A protein surface that mixes exposed hydrophobic side chains with charged groups poses a double problem: a binder has to cover the nonpolar patches while compensating any polar group that it takes out of water. The site considered here, on a DUF7668 domain-containing protein from Gammaproteobacteria, presented such a mixture across its strands and adjoining loops. Nothing was measured at the bench, and all structures and effects on binding were computed predictions.

The target sequence was: MLVIKDEENELPIPQVWRDVFCQIAKVLSKKDYLVNSTIPNVPSLSLDDSKYIEDNIESYGEELTELPAETWDSSIYLWMGSHWDVIIDLWTLGEGRSDLVLSAKVYETNNEYKFKIEMVYVP

The starting design, a 67-residue minibinder, was: DRYEDIYKRFMRRADELGNNEEFADFARDQYRRFRAGEIDDDEFATALRRFTFRFFKERGLFREFFR

Each design was made from, and compared with, the best one up to that point, called the parent. The first parent was the starting design, which could not be placed on the target with confidence.

Mutating aspartate 42 to valine, arginine 50 to glutamate and lysine 57 to arginine, all in the binder's third helix, gave a poorer predicted binder. The set removed one charge and reversed another, but neither design had a reliable binding mode, so no contact could explain the result. The mutations were dropped.

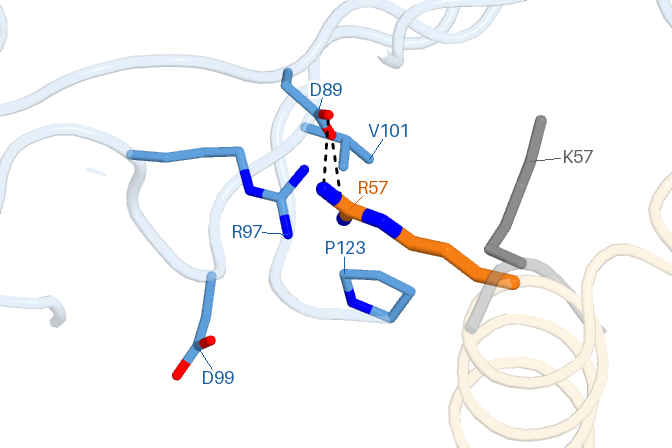
Lysine 57 to arginine, with the parent laid onto the new pose, showing the old side chain in gray, the new one in orange and target Asp89, Arg97, Asp99, Val101 and Pro123 in blue. Each close-up shows one of several predicted models, with close polar atoms joined by dashes; the text counts only contacts that most of the models share.

Arginine 9 to tyrosine, in the first helix, was predicted to be harmful. A flexible cation gave way to an aromatic ring, but the binder's placement remained uncertain and the cause could not be traced. Arg9 stayed.

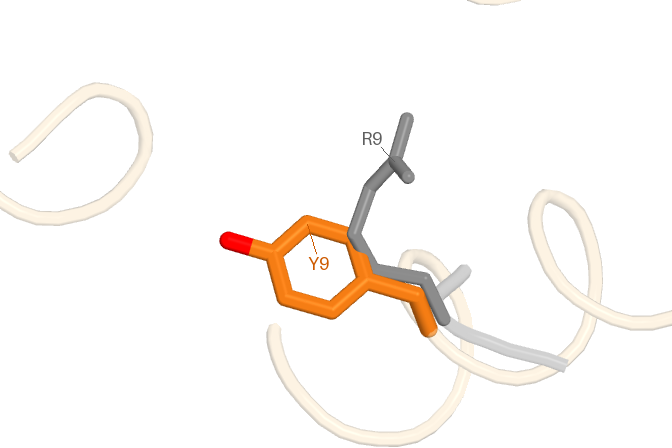
Arginine 9 to tyrosine, with the parent laid onto the new pose and no target residue near enough to draw.

With arginine 67 to histidine, at the binder's C-terminus, predicted affinity was about the same. The shorter, largely neutral side chain brought no well-defined complex, and the starting design remained the parent.

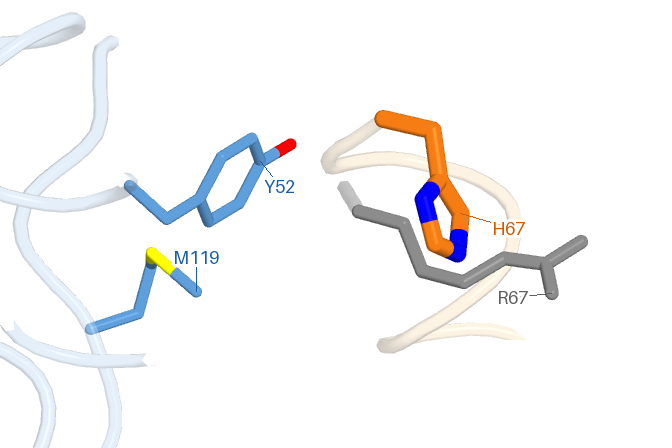
Arginine 67 to histidine, with target Tyr52 and Met119.

Arginine 63 to proline, in the loop after the third helix, gave a better predicted binder. The design now had a credible position on the target, with Pro63 resting against target Met119. Proline restricts the backbone and offers a small nonpolar ring, so it may have both steadied the loop and suited the methionine. This design became the parent.

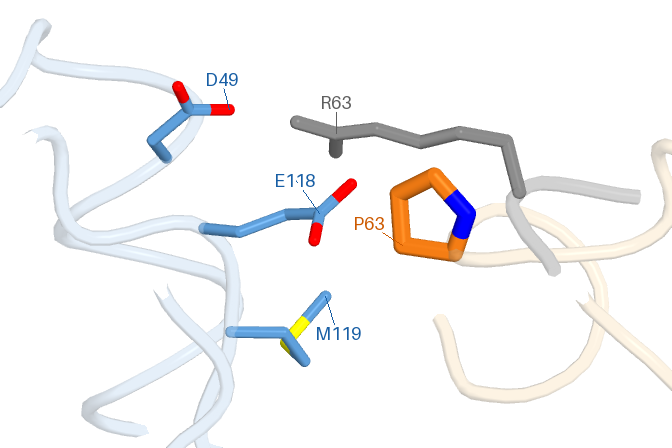
Arginine 63 to proline, with target Asp49, Glu118 and Met119.

When arginine 9 to glutamate, phenylalanine 53 to proline and arginine 67 to asparagine were combined, predicted affinity fell sharply. In the parent, Arg9 had touched target Val122 and hydrogen-bonded to the backbone of target Pro123, Phe53 had lain against target Asp85 and Ile87, and Arg67 had met target Tyr52. The new design could not be docked reliably and was discarded. Proline within the third helix and charge reversal at position 9 were both plausible causes, but their effects were not separated.

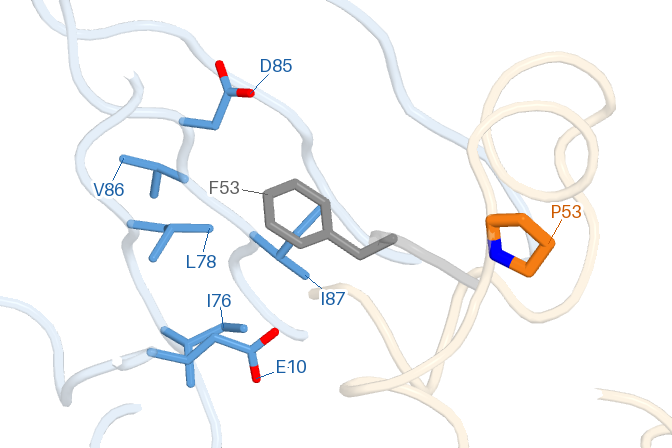
Phenylalanine 53 to proline, laid onto the parent's pose, with target Glu10, Ile76, Leu78, Asp85, Val86 and Ile87.

Glutamate 64 to glycine, in the C-terminal loop, lowered predicted affinity. Neither residue made a lasting contact with the target, so the effect was presumably indirect. Nearby binder Phe62 lost its packing against target Ser103 and Tyr121, although the third helix made some new contacts. Glycine may have left the loop too flexible, and the parent was kept.

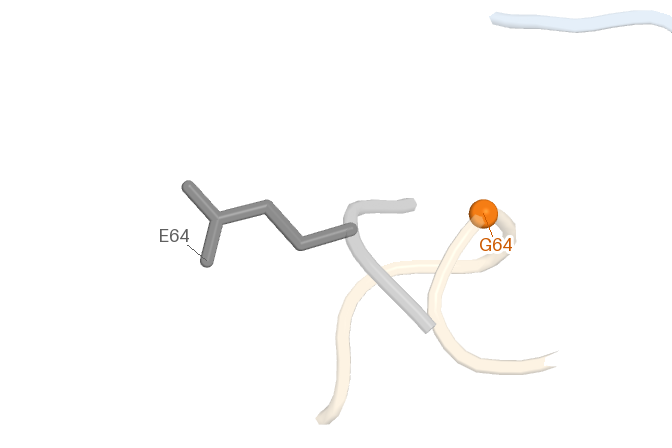
Glutamate 64 to glycine, with no target residue close enough to be shown.

Threonine 52 to histidine, in the third helix, was predicted to be harmless but no real help. The ring kept threonine's contact with target Pro123 and also reached target Tyr121. Contacts elsewhere were both gained and lost, perhaps offsetting each other, and the parent did not change.

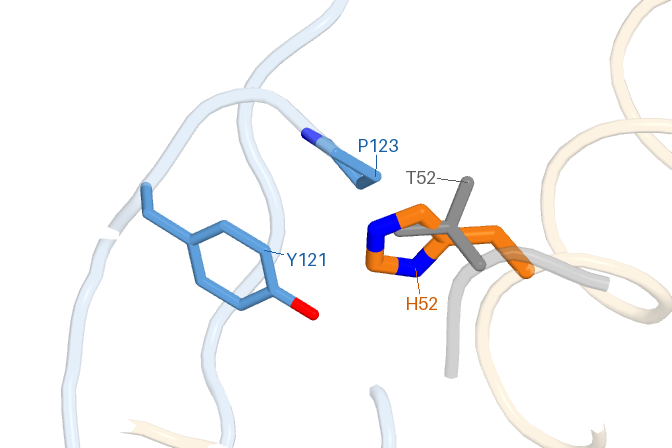
Threonine 52 to histidine, with target Tyr121 and Pro123.

Combining alanine 45 to isoleucine, arginine 50 to histidine and threonine 52 to histidine gave a far better predicted binder. Along the third helix, Ile45 leaned on target Arg97, which alanine had only grazed. His50 gave up arginine's contact with target Glu10, stayed against target Ile76 and hydrogen-bonded to the backbone of target Ser74. His52 lay against target Tyr121 and Pro123 and hydrogen-bonded to the tyrosine. Binder Asp42 also gained a backbone hydrogen bond to target Arg97, and binder Phe53 reached target Glu10 and Tyr77. The helix appeared to have seated more closely. Since His52 alone had made little difference, the gain probably required at least one of the other mutations. All three were carried forward.

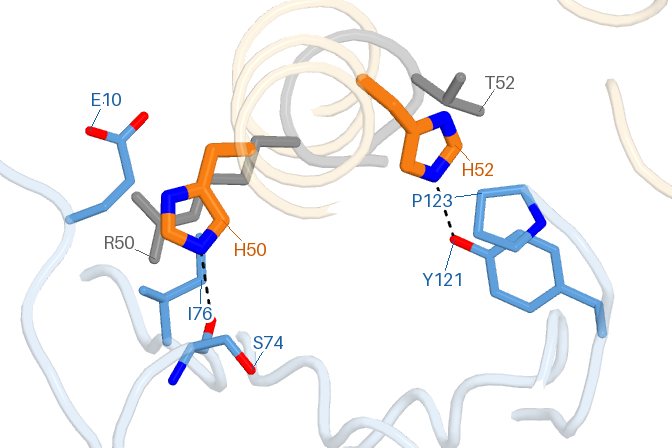
Arginine 50 to histidine and threonine 52 to histidine, with target Glu10, Ser74, Ile76, Tyr121 and Pro123.

Phenylalanine 10 to glutamine, in the first helix, left predicted affinity essentially unchanged. The phenyl ring had rested on target Pro123, whereas glutamine scarcely reached it. That aromatic contact therefore seemed dispensable, although new packing by binder Arg49 and Phe66 may have compensated. The mutation was not adopted.

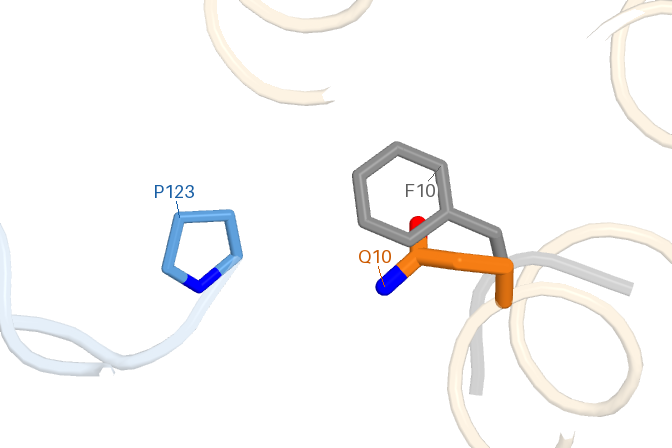
Phenylalanine 10 to glutamine, with target Pro123.

Phenylalanine 53 to leucine was predicted to be very harmful. From the third helix, the ring had spanned target Glu10 and the strand residues Ile76, Tyr77, Leu78, Asp85, Val86 and Ile87. Leucine no longer reached target Glu10, Asp85 or Val86, and binder Asp42, Arg49 and His50 lost hydrogen bonds they had made in the parent. Hydrophobicity alone was apparently insufficient: the broad, flat ring probably also set how the helix lay on the strands. Phe53 was retained.

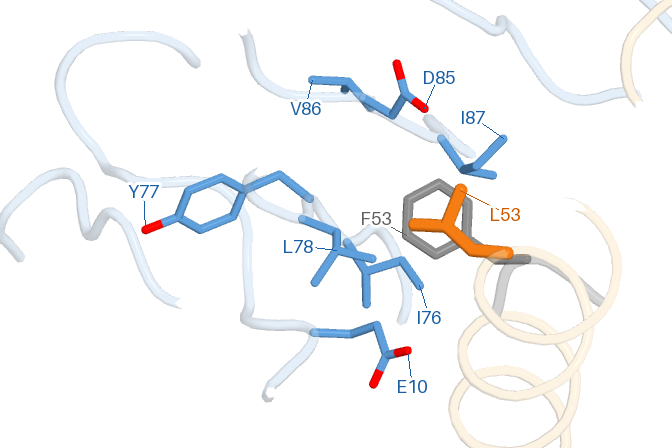
Phenylalanine 53 to leucine, with target Glu10, Ile76, Tyr77, Leu78, Asp85, Val86 and Ile87.

A design with arginine 2 to leucine, arginine 9 to tryptophan and arginine 13 to aspartate was a far poorer predicted binder. Arg2 had formed a salt bridge with target Asp99 and a hydrogen bond to the backbone of target Arg97, whereas leucine found no stable partner. Trp9 preserved the bond to the target Pro123 backbone but not the packing on Val122, and Asp13 lost arginine's bond to the target Val122 backbone. Stripping positive charge from the first helix probably suited this acidic region badly, though the design could not apportion the loss. It was set aside.

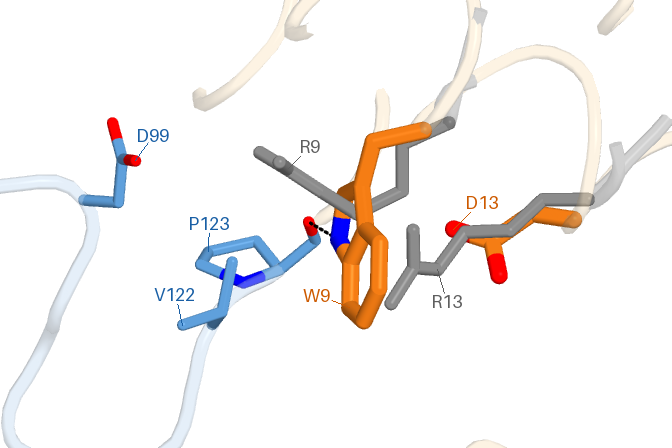
Arginine 9 to tryptophan and arginine 13 to aspartate, with target Asp99, Val122 and Pro123.

On mutation of arginine 9 to lysine, predicted affinity fell. Lysine preserved the charge and the contact with target Val122, but not the hydrogen bond to the backbone of target Pro123. This suggested that the reach and geometry of the guanidinium group mattered beyond its charge, and Arg9 was kept.

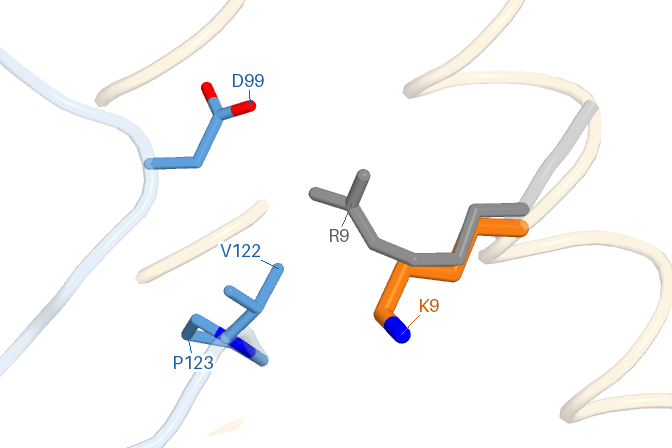
Arginine 9 to lysine, with target Asp99, Val122 and Pro123.

Arginine 49 to lysine, in the third helix, was predicted to be neutral. Lysine reproduced the salt bridge with target Asp89, the hydrogen bond to the target Ser98 backbone and the packing against target Val101, and it likewise sat near the positive charge of target Arg97. Either long cation seemed adequate here, and the parent stood.

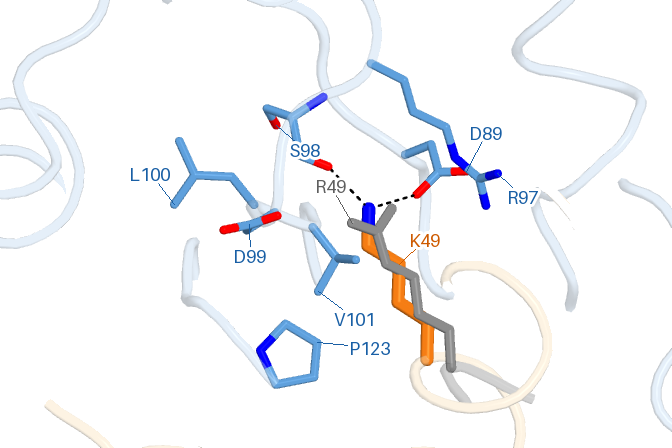
Arginine 49 to lysine, with target Asp89, Arg97, Ser98, Asp99, Leu100, Val101 and Pro123.

Together, arginine 49 to tyrosine, histidine 50 to methionine and histidine 52 to tryptophan lowered predicted affinity greatly. No dependable complex was obtained, so the new contacts were unknown. Tyrosine could not replace the salt bridge to target Asp89, methionine could not donate a side-chain hydrogen bond to target Ser74, and tryptophan may have been too bulky beside target Tyr121. Any of these might have contributed, and none of the mutations was kept.

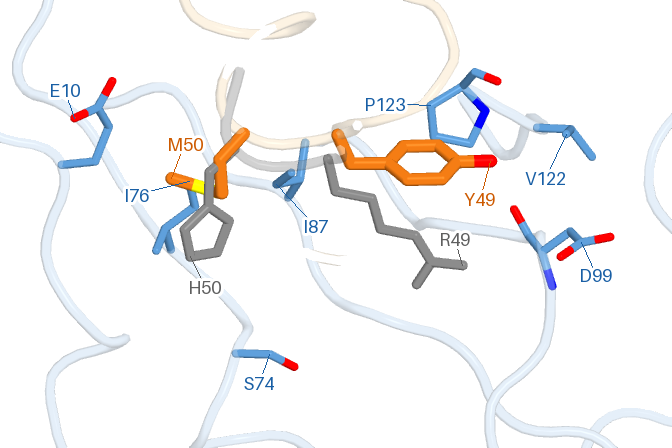
Arginine 49 to tyrosine and histidine 50 to methionine, laid onto the parent's pose, with target Glu10, Ser74, Ile76, Ile87, Asp99, Val122 and Pro123.

After mutation of aspartate 42 to asparagine, predicted affinity held steady. This third-helix residue kept its backbone hydrogen bond to target Arg97, while a neutral hydrogen bond replaced the salt bridge to that same arginine. A polar partner thus appeared sufficient without a formal charge. The parent retained Asp42.

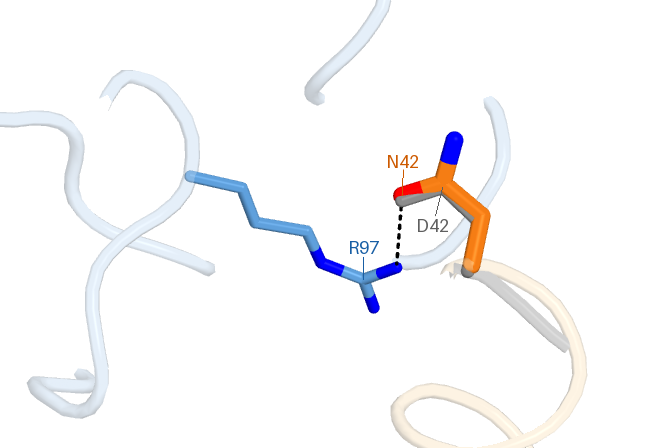
Aspartate 42 to asparagine, with target Arg97.

Arginine 2 to leucine, made on its own, gave a much poorer predicted binder. Leucine lay against target Arg97 but could neither bond to its backbone nor pair with target Asp99. Further along the first helix, Arg9 lost its hydrogen bond to target Pro123 and Phe10 its packing there. Arg2 seemed to anchor this helix, and its removal could have explained much of the loss in the earlier triple mutant that included it. The design was rejected.

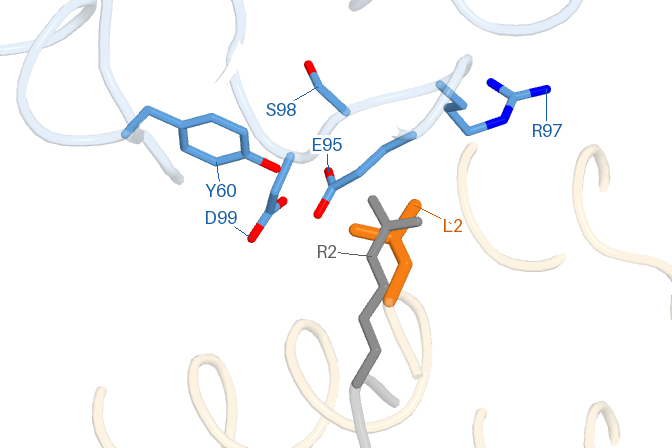
Arginine 2 to leucine, with target Tyr60, Glu95, Arg97, Ser98 and Asp99.

The combination of arginine 49 to glycine, phenylalanine 62 to tyrosine and arginine 67 to histidine was predicted to be severely harmful. The binder's position became uncertain. Glycine removed the cation that had paired with target Asp89 and may have weakened the third helix, while tyrosine added a hydroxyl to a ring that had fitted against target Ser103, Glu118, Met119 and Tyr121. Arg67 had only brushed target Tyr52 and seemed the least likely cause, although no mutation was isolated in this parent. All three were dropped.

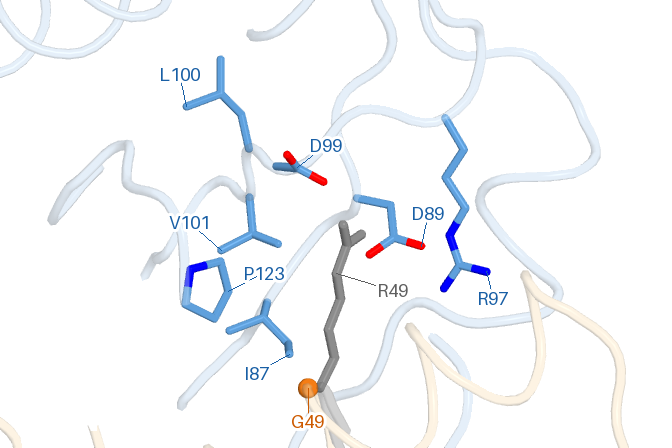
Arginine 49 to glycine, laid onto the parent's pose, with target Ile87, Asp89, Arg97, Asp99, Leu100, Val101 and Pro123.

With lysine 57 to leucine, late in the third helix, predicted affinity rose. Lysine had formed salt bridges with target Asp85 and Glu118, but had also been close to the like charge of target Lys105. Leucine stayed against target Met80 and Asp85 and added target Leu78, while binder Arg67 took over the pairing with Glu118 and settled on target Met119. Nonpolar packing and relief of repulsion probably outweighed the lost ion pairs. This design became the parent.

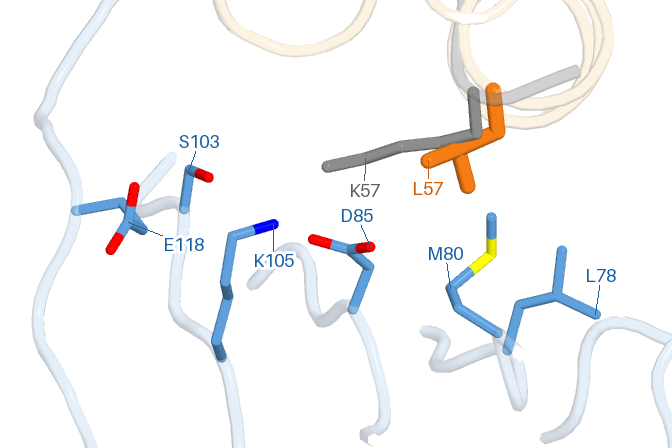
Lysine 57 to leucine, with target Leu78, Met80, Asp85, Ser103, Lys105 and Glu118.

Arginine 9 to lysine, repeated in this parent, made predicted affinity fall steeply. Lysine again touched target Val122 but lost the hydrogen bond to target Pro123, along with the packing there. The distant salt bridge between binder Arg67 and target Glu118 also disappeared, which may explain why the penalty was larger than before. The mutation was not kept.

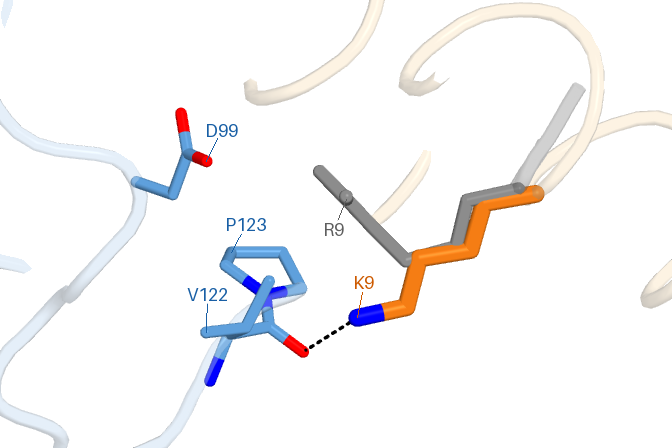
Arginine 9 to lysine, with target Asp99, Val122 and Pro123.

The best design overall carried alanine 45 to isoleucine, arginine 50 to histidine, threonine 52 to histidine, lysine 57 to leucine and arginine 63 to proline. It was a far better predicted binder than the starting design, with a confidently modelled interface.

Its sequence was: DRYEDIYKRFMRRADELGNNEEFADFARDQYRRFRAGEIDDDEFITALRHFHFRFFLERGLFPEFFR

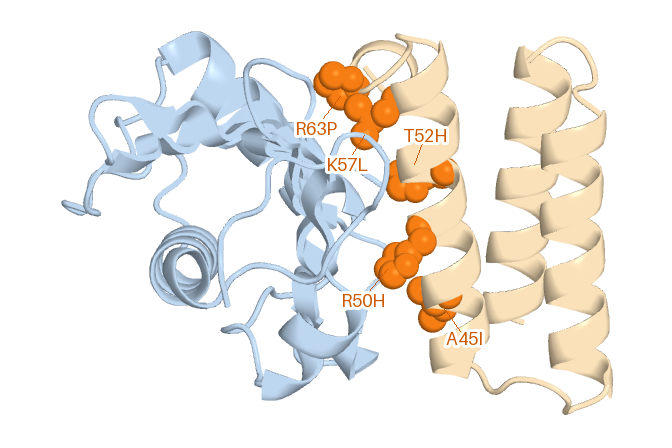
The whole final complex, with the target in pale blue, the binder in pale orange and the side chains that differ from the start as orange spheres.

The predictions favored a binder that laid a helix across the target's strands, with a broad aromatic ring at position 53 over target Ile76, Leu78 and Ile87, and a nonpolar side chain at 57 beside target Leu78 and Met80. Binder Ile45, His50 and His52 were favored as a set, supplying packing on target Arg97 and hydrogen bonds to target Ser74 and Tyr121. In the binder's following loop, proline was preferred at 63, against target Met119.

Around this core, the predictions favored precisely placed cations: arginine at 2 for target Asp99 and the Arg97 backbone, arginine at 9 for the target Pro123 backbone, and either arginine or lysine at 49 for target Asp89. Binder positions 10 and 42 tolerated neutral amides. The changes to avoid, by prediction, were leucine at 2 or 53, lysine or tyrosine at 9, and glycine at 64, along with combinations that put proline into the third helix or removed the positive charge at 49.